# Side-chain replacements in a nanobody designed against a ParA family protein

The target was a ParA family protein from Betaproteobacteria, or possibly one domain of it. The site was a largely nonpolar surface formed by two helical segments and neighbouring strands and loops. The binder was a 122-residue nanobody (VHH), numbered sequentially rather than by an antibody scheme. All structures and binding outcomes described here were computed, and none was measured.

Target sequence: MFTITVVSTKGGVGKTTLAANLGGLLRDIGLRVLLIDADVQPSLTRYYALEHEAPHGLTQLIRSGVLSPDCISHCQLPPASYDGKLDKMPQSLGGVLHLVRSDTRDGKLQDWMSSRMALDMLMRLNMPLKHPSVTSAYDVVLIDTQGAIGHLQDAAVNAADQLLVPVSPDIVSAREFLDGLCCTKPVR

Starting binder sequence: QVQLQESGGGLVQPGGSLRLSCSASGSILSFLAVGWYRQALGKQRELVANIVLQRIINYIDSVKGRFTISRDNAKNMVYLQMNSLKPEDTAVYFCNAAKLLSGAPLSYEDYWGQGTQVTVSS

Predicted structure:
């Protein structure tokens, strides 16, 4: 399983659209994809219609430290050939796109996290995502988080194998996308 | 316009091995995914293995532990090492590349080779 956190360095430049579209494309090529909306604004949560809406979301995941089925919604996806230019081959793999919804707009999760040890909060996405029930179910996890510094962003960054930093709000080229899979420069 | 060309197919006995090669006319680093599909007679084409985002490797369950996908970025080559071949592996094998297109919303374009026949029989 490979975890990517989408991070905005300045101005919130198409981060949610990139996360949503990348998740959809990876599902279309047959991957099992989990989206996690770790943004105060539930923009990723509202991007897809849901065929199944779980009763819980991000707050339950963070507070319990467990990614249970009760936190996992299922996205409703359109047919894979919607642009008409792609010769879409029938796929034998059952790709999926699942979502942990954002429910943090009221600030209660952030207040709860700020009252606790920073090192414990740092592990609140990493630890549940490493559980075998998750790593066996998903090929890719995409975490969308806002650019604001805080415990929730720190947890999202710590969970990532790779950071994705969009540099343009309107256009992602194939080269920029692949180059944008770089993390921050290593300290060495 | 990327051209893909497969090689390394043939006739092999059950339990045997083959190595498929796919040559790309351009850089494979620019692709969202590269991989192998197969189509048996009278069946739909199915994914066998791919490399996504240059690092995520996936296999269908029926080939796990027997097949290994790899790539050589400097040579623009993709490989499929097929070990412990079974009669059910008999198919035409196609190299595939998904090139990410610039723009919003994100989309991709598929490129396909012509295919190479793999036949596993006694």
């Amino acid at each position: 399983m490979f975890t990517i956190t989408v991070v905005s360095t300045k101005g919130g430049v198409g981060k949610t659209t990139l996360a949503a579209n990348l998740g959809g494309l990876l599902r279309d090529i047959g991957l099992r994809v989990l989206l996690i909306d770790a943004d105060v604004q539930p923009s990723l949560t509202r991007y897809y219609a849901l065929e199944h809406e779980a009763p819980h979301g991000l707050t339950q995941l963070i507070r319990s430290g467990v990614l249970s089925p009760d936190c996992i919604s299922h996205c409703q996806l359109p047919p894979a050939s919607y642009d008409g230019k792609l010769d879409k081959m029938p796929q034998s793999l059952g790709g999926v796109l699942h979502l942990v919804r954002s429910d943090t707009r009221d600030g209660k999760l952030q207040d709860w996290m700020s009252s606790r040890m920073a090192l414990d909060m740092l592990m609140r996405l990493n630890m549940p995502l490493k559980h075998p029930s998750v790593t066996s179910a998903y090929d890719v996890v995409l975490i969308d988080t806002q650019g604001a510094i805080g415990h929730l962003q720190d947890a999202a960054v710590n969970a990532a194998d790779q950071l994705l930093v969009p540099v343009s709000p309107d256009i992602v080229s194939a080269r920029e996308f692949l180059d944008g899979l770089c993390c921050t420069k290593p300290v060495r | 316009q990327v051209q893909l060309q497969e090689s390394g197919g043939g006739l092999v006995q059950p339990g045997g091995s083959l190595r498929l090669s796919c040559s790309a006319s351009g850089s494979i680093l620019s692709f969202l995914a590269v991989g192998w599909y197969r189509q048996a007679l009278g069946k739909q084409r199915e994914l066998v293995a791919n490399i996504v985002l240059q690092r995520i490797i996936n296999y269908i369950d029926s080939v796990k532990g027997r097949f290994t996908i790899s790539r050589d970025n400097a040579k623009n080559m993709v490989y499929l090492q097929m070990n412990s071949l079974k009669p059910e592996d008999t198919a035409v094998y196609f190299c595939n590349a998904a090139k990410l297109l610039s723009g919003a919303p994100l989309s991709y374009e598929d490129y396909w080779g012509q295919g190479t026949q793999v036949t596993v029989s006694s």

In the starting model, the binder's CDR2 loop lay against target Phe2, Leu26, Ile29, Leu31, Phe177 and Leu181, while CDR3 reached target Asn21, Leu25, Ile29 and residues within 172–177. Every replacement was made in the binder, on the best design available at the time, called the parent sequence.

## CDR1, CDR3 and the target helices

The variant carrying F31L and L32N showed greatly diminished predicted binding. Binder Phe31 had only grazed target Leu178, and binder Leu32 target Leu25 and Leu26. The variant could not be placed reliably, so its own contacts were unknown. A polar asparagine may have been poorly suited to these leucines, although the two replacements were not separated.

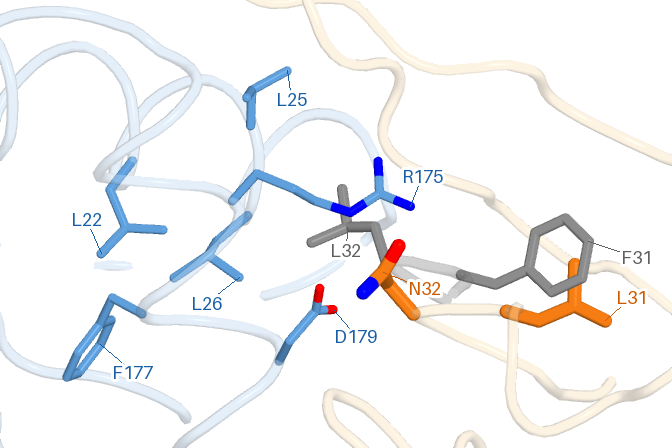
L32N and F31L near target Leu25, Leu26 and Phe177, with old side chains in gray, new ones in orange and target residues in blue. Here and below, any dashes link polar atoms that lie close in one sampled model; the text goes by what most predictions agree on, which may be fewer bonds.

With L32I, G103D, L106I and Y108F, the binder was predicted to hold the target much more loosely, and no dependable complex emerged. Binder Gly103 had formed a main-chain hydrogen bond with target Val172, Leu106 had rested on target Asn21 and Leu25, and Tyr108 on target Leu25 and Ile29. Aspartate could have restricted the loop's backbone, and the three conservative replacements could have disturbed its fit.

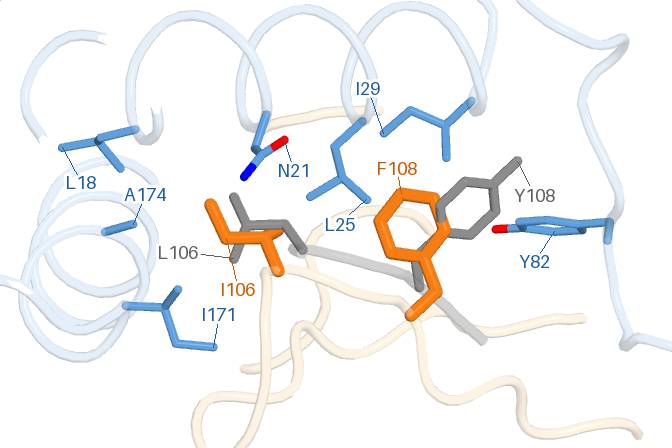
Y108F and L106I beside target Asn21, Leu25 and Ile29.

For L100G with D110E, the computed outcome was a far looser binder, with no well-defined position on the target. Binder Leu100 had lain against target Ala174 and Phe177, whereas Asp110 had only skimmed target Lys88. Removal of the leucine side chain seemed the likelier cause, since glutamate kept the charge at position 110.

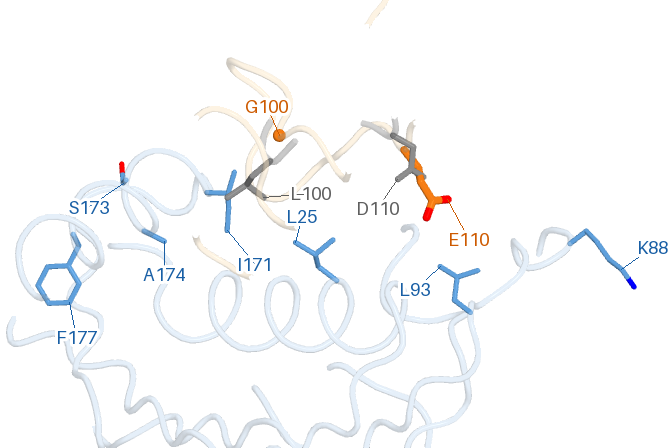
L100G and D110E with target Ala174, Phe177 and Lys88.

Relative to the parent sequence, P105Y and E109T gave a poorer predicted binder, whose placement was uncertain. Binder Pro105 had scarcely reached target Asn21, and Glu109 had no consistent partner. These contacts did not explain the decline.

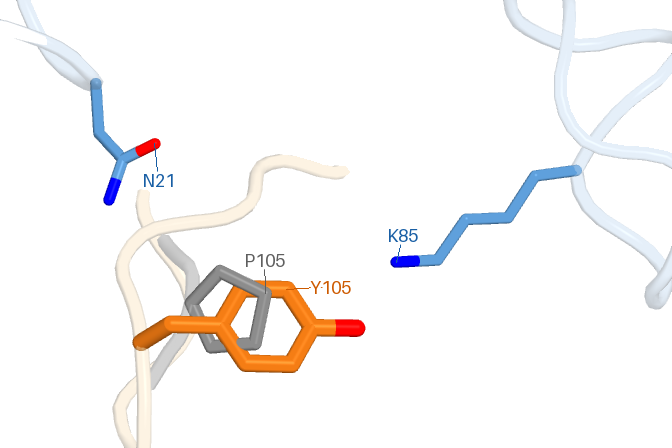
P105Y near target Asn21 and Lys85.

Combining L32N with L100G made the modelled interaction much weaker and again left the complex unresolved. The pair removed two binder leucines, one near target Leu25 and Leu26 and one against target Ala174 and Phe177. Loss of nonpolar cover over both helices was a plausible explanation, but neither replacement had been tested alone.

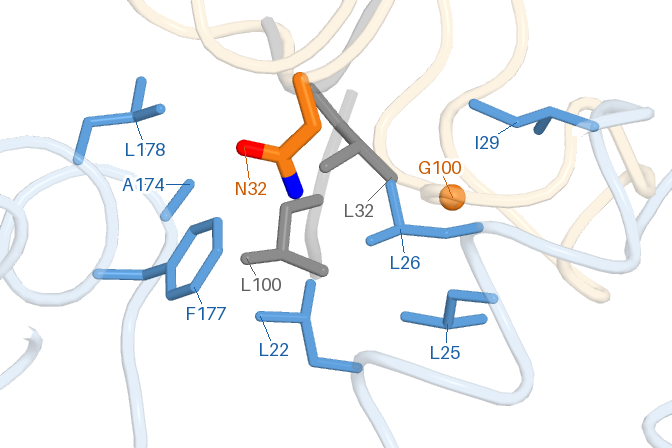
L100G and L32N, laid onto the earlier design's pose, with target Leu25, Leu26, Ala174 and Phe177.

## CDR2 and CDR3 across the nonpolar surface

In the variant with L29F, I56E, L100I and L106F, predicted binding fell sharply, and no credible arrangement was found. Binder Ile56 had packed against target Phe2, so glutamate would have brought a charge to an aromatic surface. Phenylalanine also added bulk at binder position 106, beside target Asn21 and Leu25, and at position 29, near target Leu178. Leu100, the partner of target Ala174 and Phe177, changed only in branching. No single cause could be assigned.

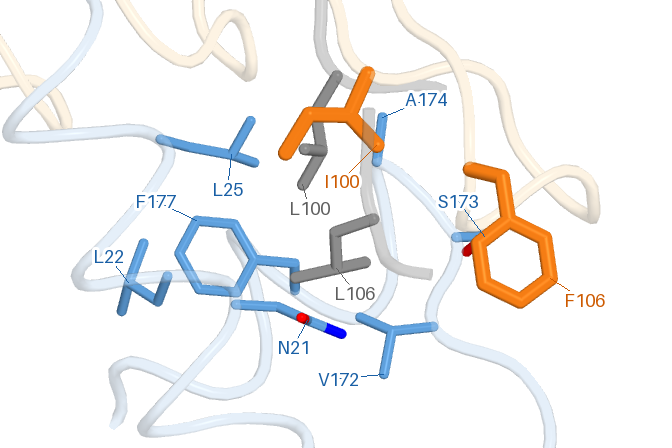
L106F and L100I, laid onto the earlier design's pose, with target Asn21, Leu25, Ala174 and Phe177.

A binder bearing L53F and Y108D was expected to bind far more loosely and could not be positioned with confidence. Binder Leu53 had sat among target Leu26, Phe177 and Leu181, where a rigid ring might not fit. Aspartate at binder position 108 would have exchanged the aromatic cover of target Leu25 and Ile29 for a small charged group.

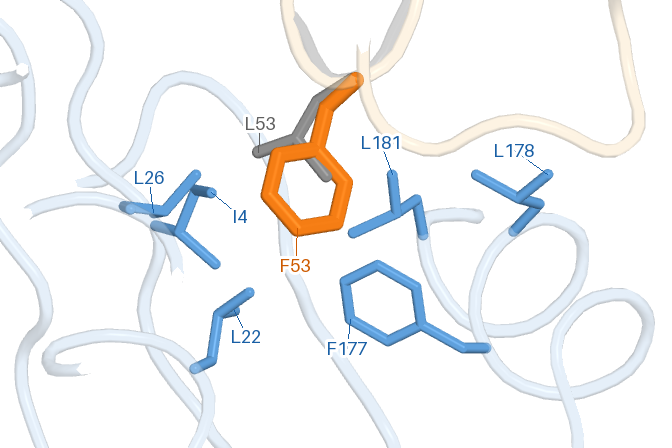
L53F, laid onto the earlier design's pose, among target Leu26, Phe177 and Leu181.

For A98K with P105E, the prediction was a tighter binder, and this variant became the parent sequence. Binder Ala98 had lacked a stable contact, but Lys98 reached target Ile29, presumably with the hydrocarbon part of its side chain. Glu105 gave up the proline's marginal contact with target Asn21.

Elsewhere in the binder, Leu32 settled against target Leu25, Gly103 made a main-chain hydrogen bond with target Ile171, and Leu106 exchanged target Leu25 for Leu22. Ser102 left target Ser173. The gain may therefore have reflected a reseating of CDR3 as much as the lysine contact.

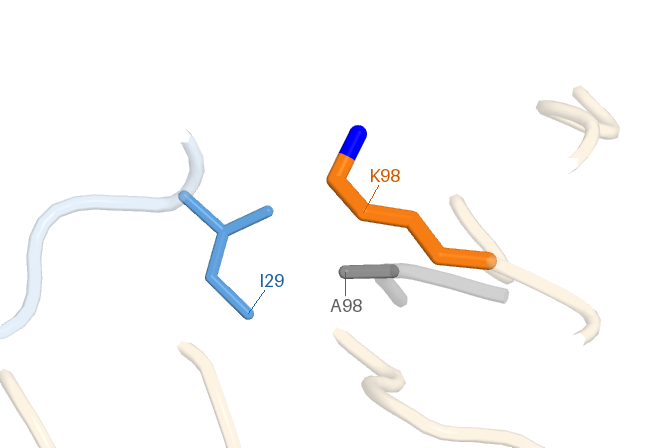
A98K beside target Ile29.

Relative to the new parent sequence, I57Q and G103K gave a roughly equivalent predicted binder and were not kept. Binder Gln57 brushed target Asp139, where isoleucine had made no lasting contact, while Lys103 lost the glycine's hydrogen bond to target Ile171. The binder shifted, and its Asn50 and Gln54 gained hydrogen bonds to the backbone of target Ile29 and Cys182, respectively. Its Leu53 traded target Leu26 for Leu178, and its Leu100 left target Ala174. Gains and losses apparently balanced.

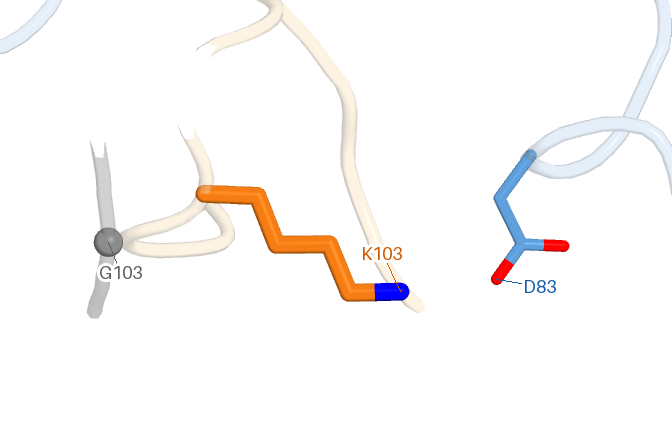
G103K near target Asp83, with the old binder laid onto the new pose.

The replacements Q54I, I56F, N58W and K98Y made the predicted interaction far weaker, leaving no trustworthy model of the complex. In the parent sequence, binder Gln54 had contacted target Cys182, Ile56 target Phe2, and Lys98 target Ile29, while Asn58 lay at the edge of target Leu31 and Asp139. Three new aromatic rings may have crowded the interface. Added hydrophobicity was evidently not sufficient, even on this nonpolar site.

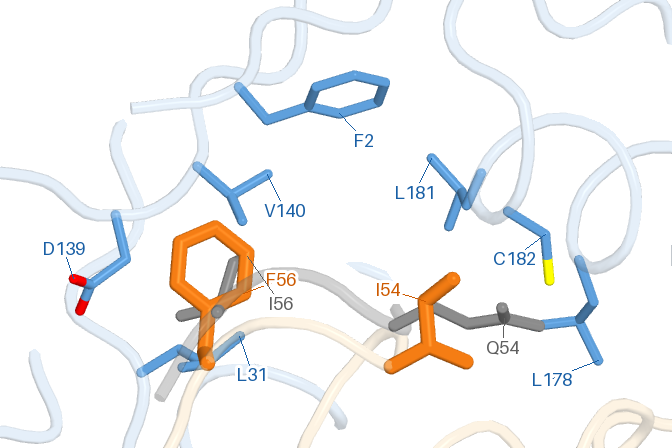
I56F and Q54I with target Phe2, Leu31, Leu181 and Cys182.

In the variant with L100F and Y108F, computed binding was again greatly reduced, with no reliable placement. Binder Leu100 had fitted against target Ala174 and Leu178, and Tyr108 against target Leu25 and Ile29. A ring may have been too bulky at position 100. However, Y108F had now appeared in two much weaker variants, so the missing hydroxyl could also have mattered.

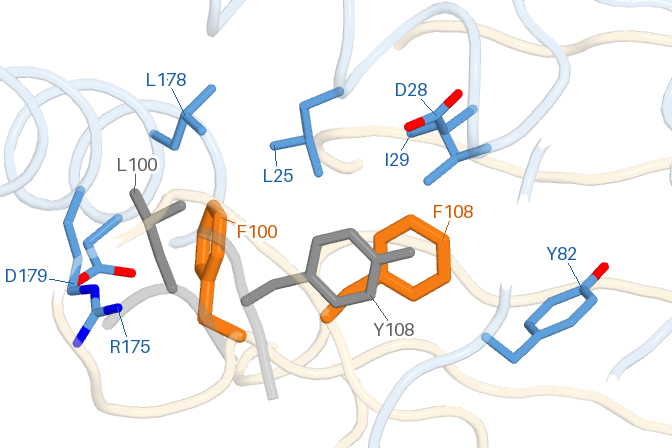
Y108F and L100F with target Leu25, Ile29, Arg175 and Leu178.

## The strand edge and the space between the helices

With L29S, R55E, N58K and L100I, the binder was predicted to hold the target more tightly, and all four were carried forward. Binder Lys58 packed against target Leu31 and formed a salt bridge with target Asp139, both of which asparagine had hardly reached, although it also approached the like-charged target Arg32. Binder Ile100 lay on target Ala174 and Phe177 instead of Ala174 and Leu178. Glu55 kept the arginine's contact with target Phe2, and Ser29 grazed target Leu178, where leucine had lacked a regular partner.

The salt bridge was the most evident addition, but its contribution was not isolated. The result also showed that L100I, seen earlier in a much weaker variant, could be accommodated.

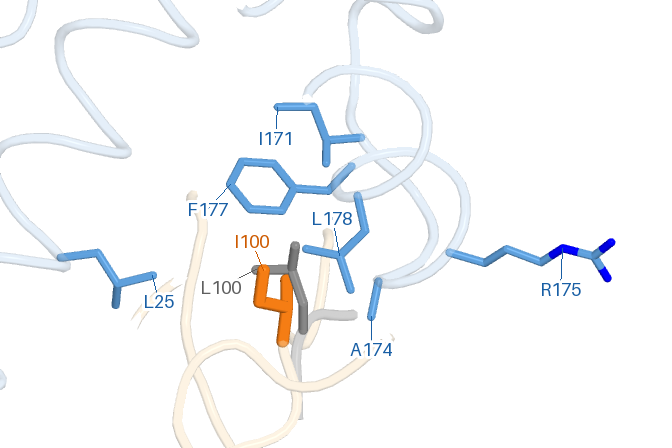
L100I with target Ala174, Phe177 and Leu178.

For E55R with G103L, the computed outcome was another gain in binding, and this variant became the parent sequence. Binder Glu55 had touched only target Phe2. The restored arginine also lay along target Leu181 and Pro186, and hydrogen-bonded to Thr184 and to the backbone of Leu181 and Thr184. Binder Gly103 had by then no persistent contact, whereas Leu103 nestled among target Asn21, Leu22, Asp170 and Ile171 and made a backbone hydrogen bond to Asn21.

The binder shifted, bringing its Ser29 into a hydrogen bond with target Asp179, Leu53 onto target Val140, and Gln54 onto target Leu181. Its Leu53 left target Leu181, Lys98 left target Ile29, and Leu106 left target Leu22. Both replacements plausibly helped, the leucine by bridging the helices and the arginine by offering several hydrogen-bond donors to the target loop.

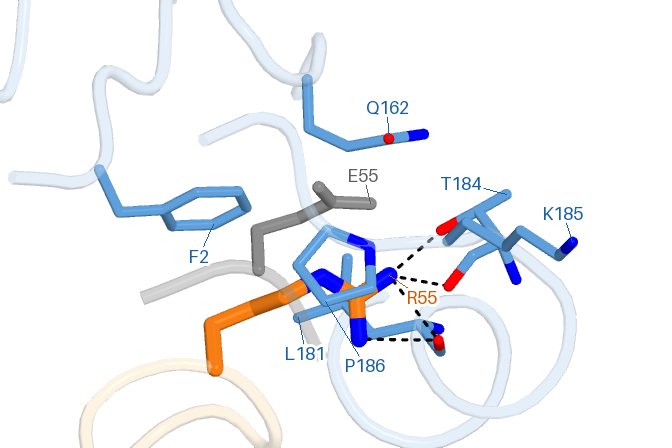
E55R with target Phe2, Leu181, Thr184 and Pro186.

Relative to this parent sequence, L32F and I100M produced a poorer predicted binder. Binder Phe32 kept the leucine's contacts with target Leu25 and Ile29. Binder Ile100 had come to rest on target Leu25 and Ile171, with a backbone hydrogen bond to target Arg175, but Met100 lay on Ala174 and Phe177 instead. The binder moved and lost the contacts with target Asp179, Val140 and Leu181 that it had just gained. Either larger side chain might have displaced it.

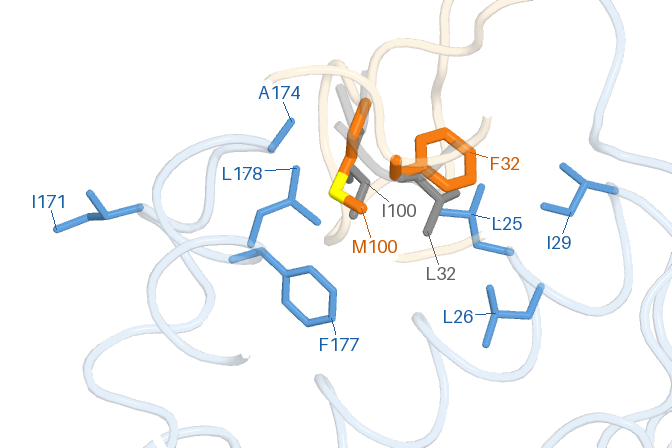
I100M and L32F with target Leu25, Ile29, Ala174 and Phe177.

Introducing I100L and L103N also weakened the modelled interaction. Binder Asn103 retained none of the leucine's contacts between the helices. Binder Leu100, like methionine, lay on target Ala174 and Phe177 and lacked the hydrogen bond to Arg175. The binder again shifted, and the same contacts of its Ser29, Leu53 and Gln54 disappeared. The recovery of some older contacts, including binder Lys98 with target Ile29, apparently did not compensate.

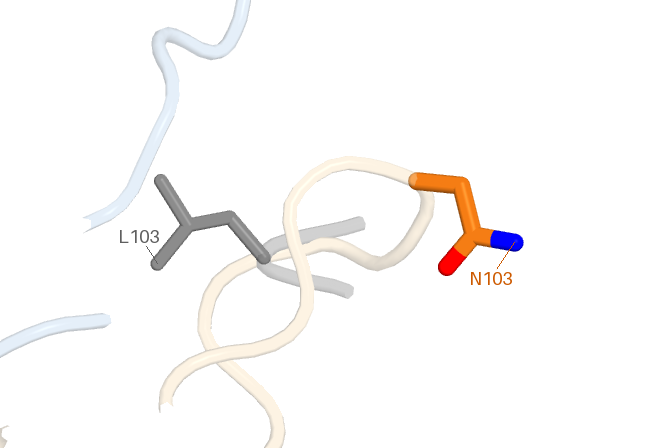
L103N, with the old binder laid onto the new pose and no target residue close enough to be drawn.

## CDR1 beside target Arg175 and Asp179

In the variant with S30T and L101W, predicted binding was diminished. Binder Ser30 had rested on target Arg175, whereas Thr30 contacted target Asp179. Binder Trp101, like leucine, only skirted target Ile171 and Arg175, so its bulk added little. Although binder Leu103 gained target Leu18, Leu53 left target Val140, and Arg55 no longer packed on target Leu181 or Pro186. These more distant losses may have contributed.

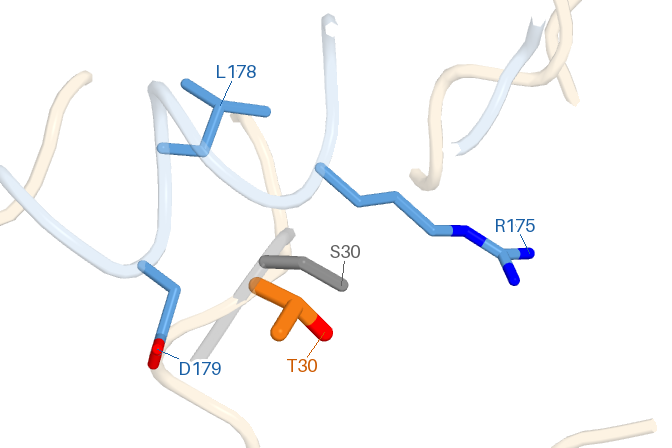
S30T with target Arg175, Leu178 and Asp179.

With S30H and L101F, the binder was expected to bind about as well as the parent sequence, which was retained. Binder His30 kept the serine's contact with target Arg175 and added packing and a backbone hydrogen bond with target Asp179. Binder Phe101 remained peripheral to target Ile171, and Arg55 lost target Pro186. The additional CDR1 contacts brought no clear net benefit.

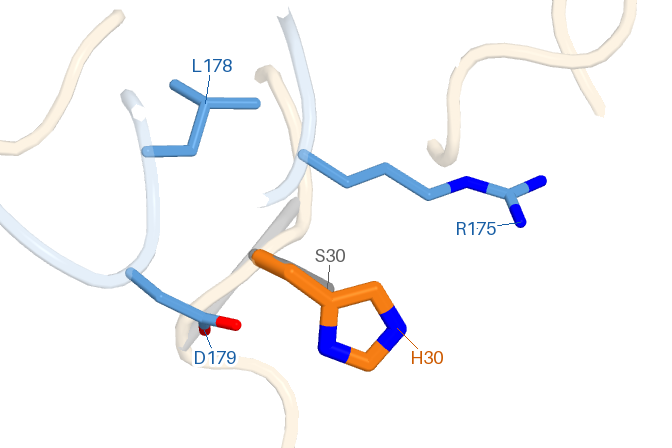
S30H with target Arg175, Leu178 and Asp179.

## The resulting interface

The best design was the variant obtained with E55R and G103L. It differed from the start by L29S, N58K, A98K, L100I, G103L and P105E, with position 55 back at its original arginine. Its predicted binding was far stronger than that of the start, and its interface was modelled with confidence.

Final binder sequence: QVQLQESGGGLVQPGGSLRLSCSASGSISSFLAVGWYRQALGKQRELVANIVLQRIIKYIDSVKGRFTISRDNAKNMVYLQMNSLKPEDTAVYFCNAKKILSLAELSYEDYWGQGTQVTVSS

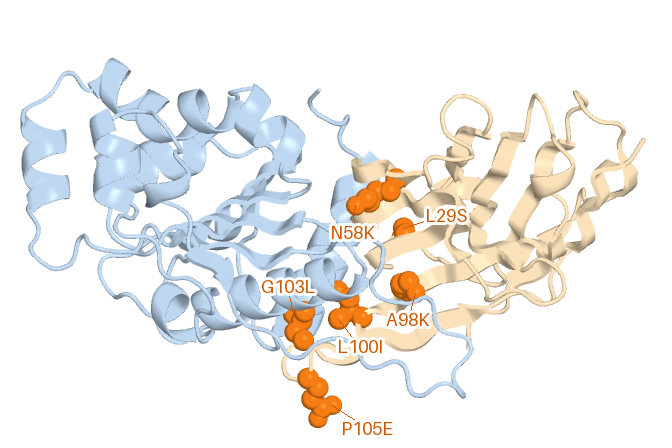
The whole final complex, with the target in pale blue, the binder in pale orange and side chains that differ from the start as orange spheres.

The predictions favored mostly medium-sized aliphatic side chains over the target's nonpolar surface. Binder Leu103 bridged target Leu22 and Ile171, and Ile100 bridged target Leu25 and Ile171. Binder Leu32 and Tyr108 covered target Leu25 and Ile29, with Leu106 beside target Asn21 and Gly24. In CDR2, Val52, Leu53 and Ile56 together covered target Phe2, Leu26, Ile29, Leu31, Val140 and Leu178.

Around the rim, the predictions favored polar side chains with specific partners. These were binder Arg55 at target Leu181 and Thr184, Lys58 at target Asp139, Gln54 at the backbone of target Leu178, and Ser29 at target Asp179. Binder positions 30 and 101 tolerated histidine and phenylalanine together, without a predicted gain.

The predictions disfavored variants that placed glycine, methionine or phenylalanine at binder position 100, asparagine at 32 or 103, or an acidic residue at 56, 103 or 108. They also disfavored those that removed Tyr108 or added aromatic bulk to CDR2. Because every variant carried more than one replacement, these preferences remained inferences from combinations.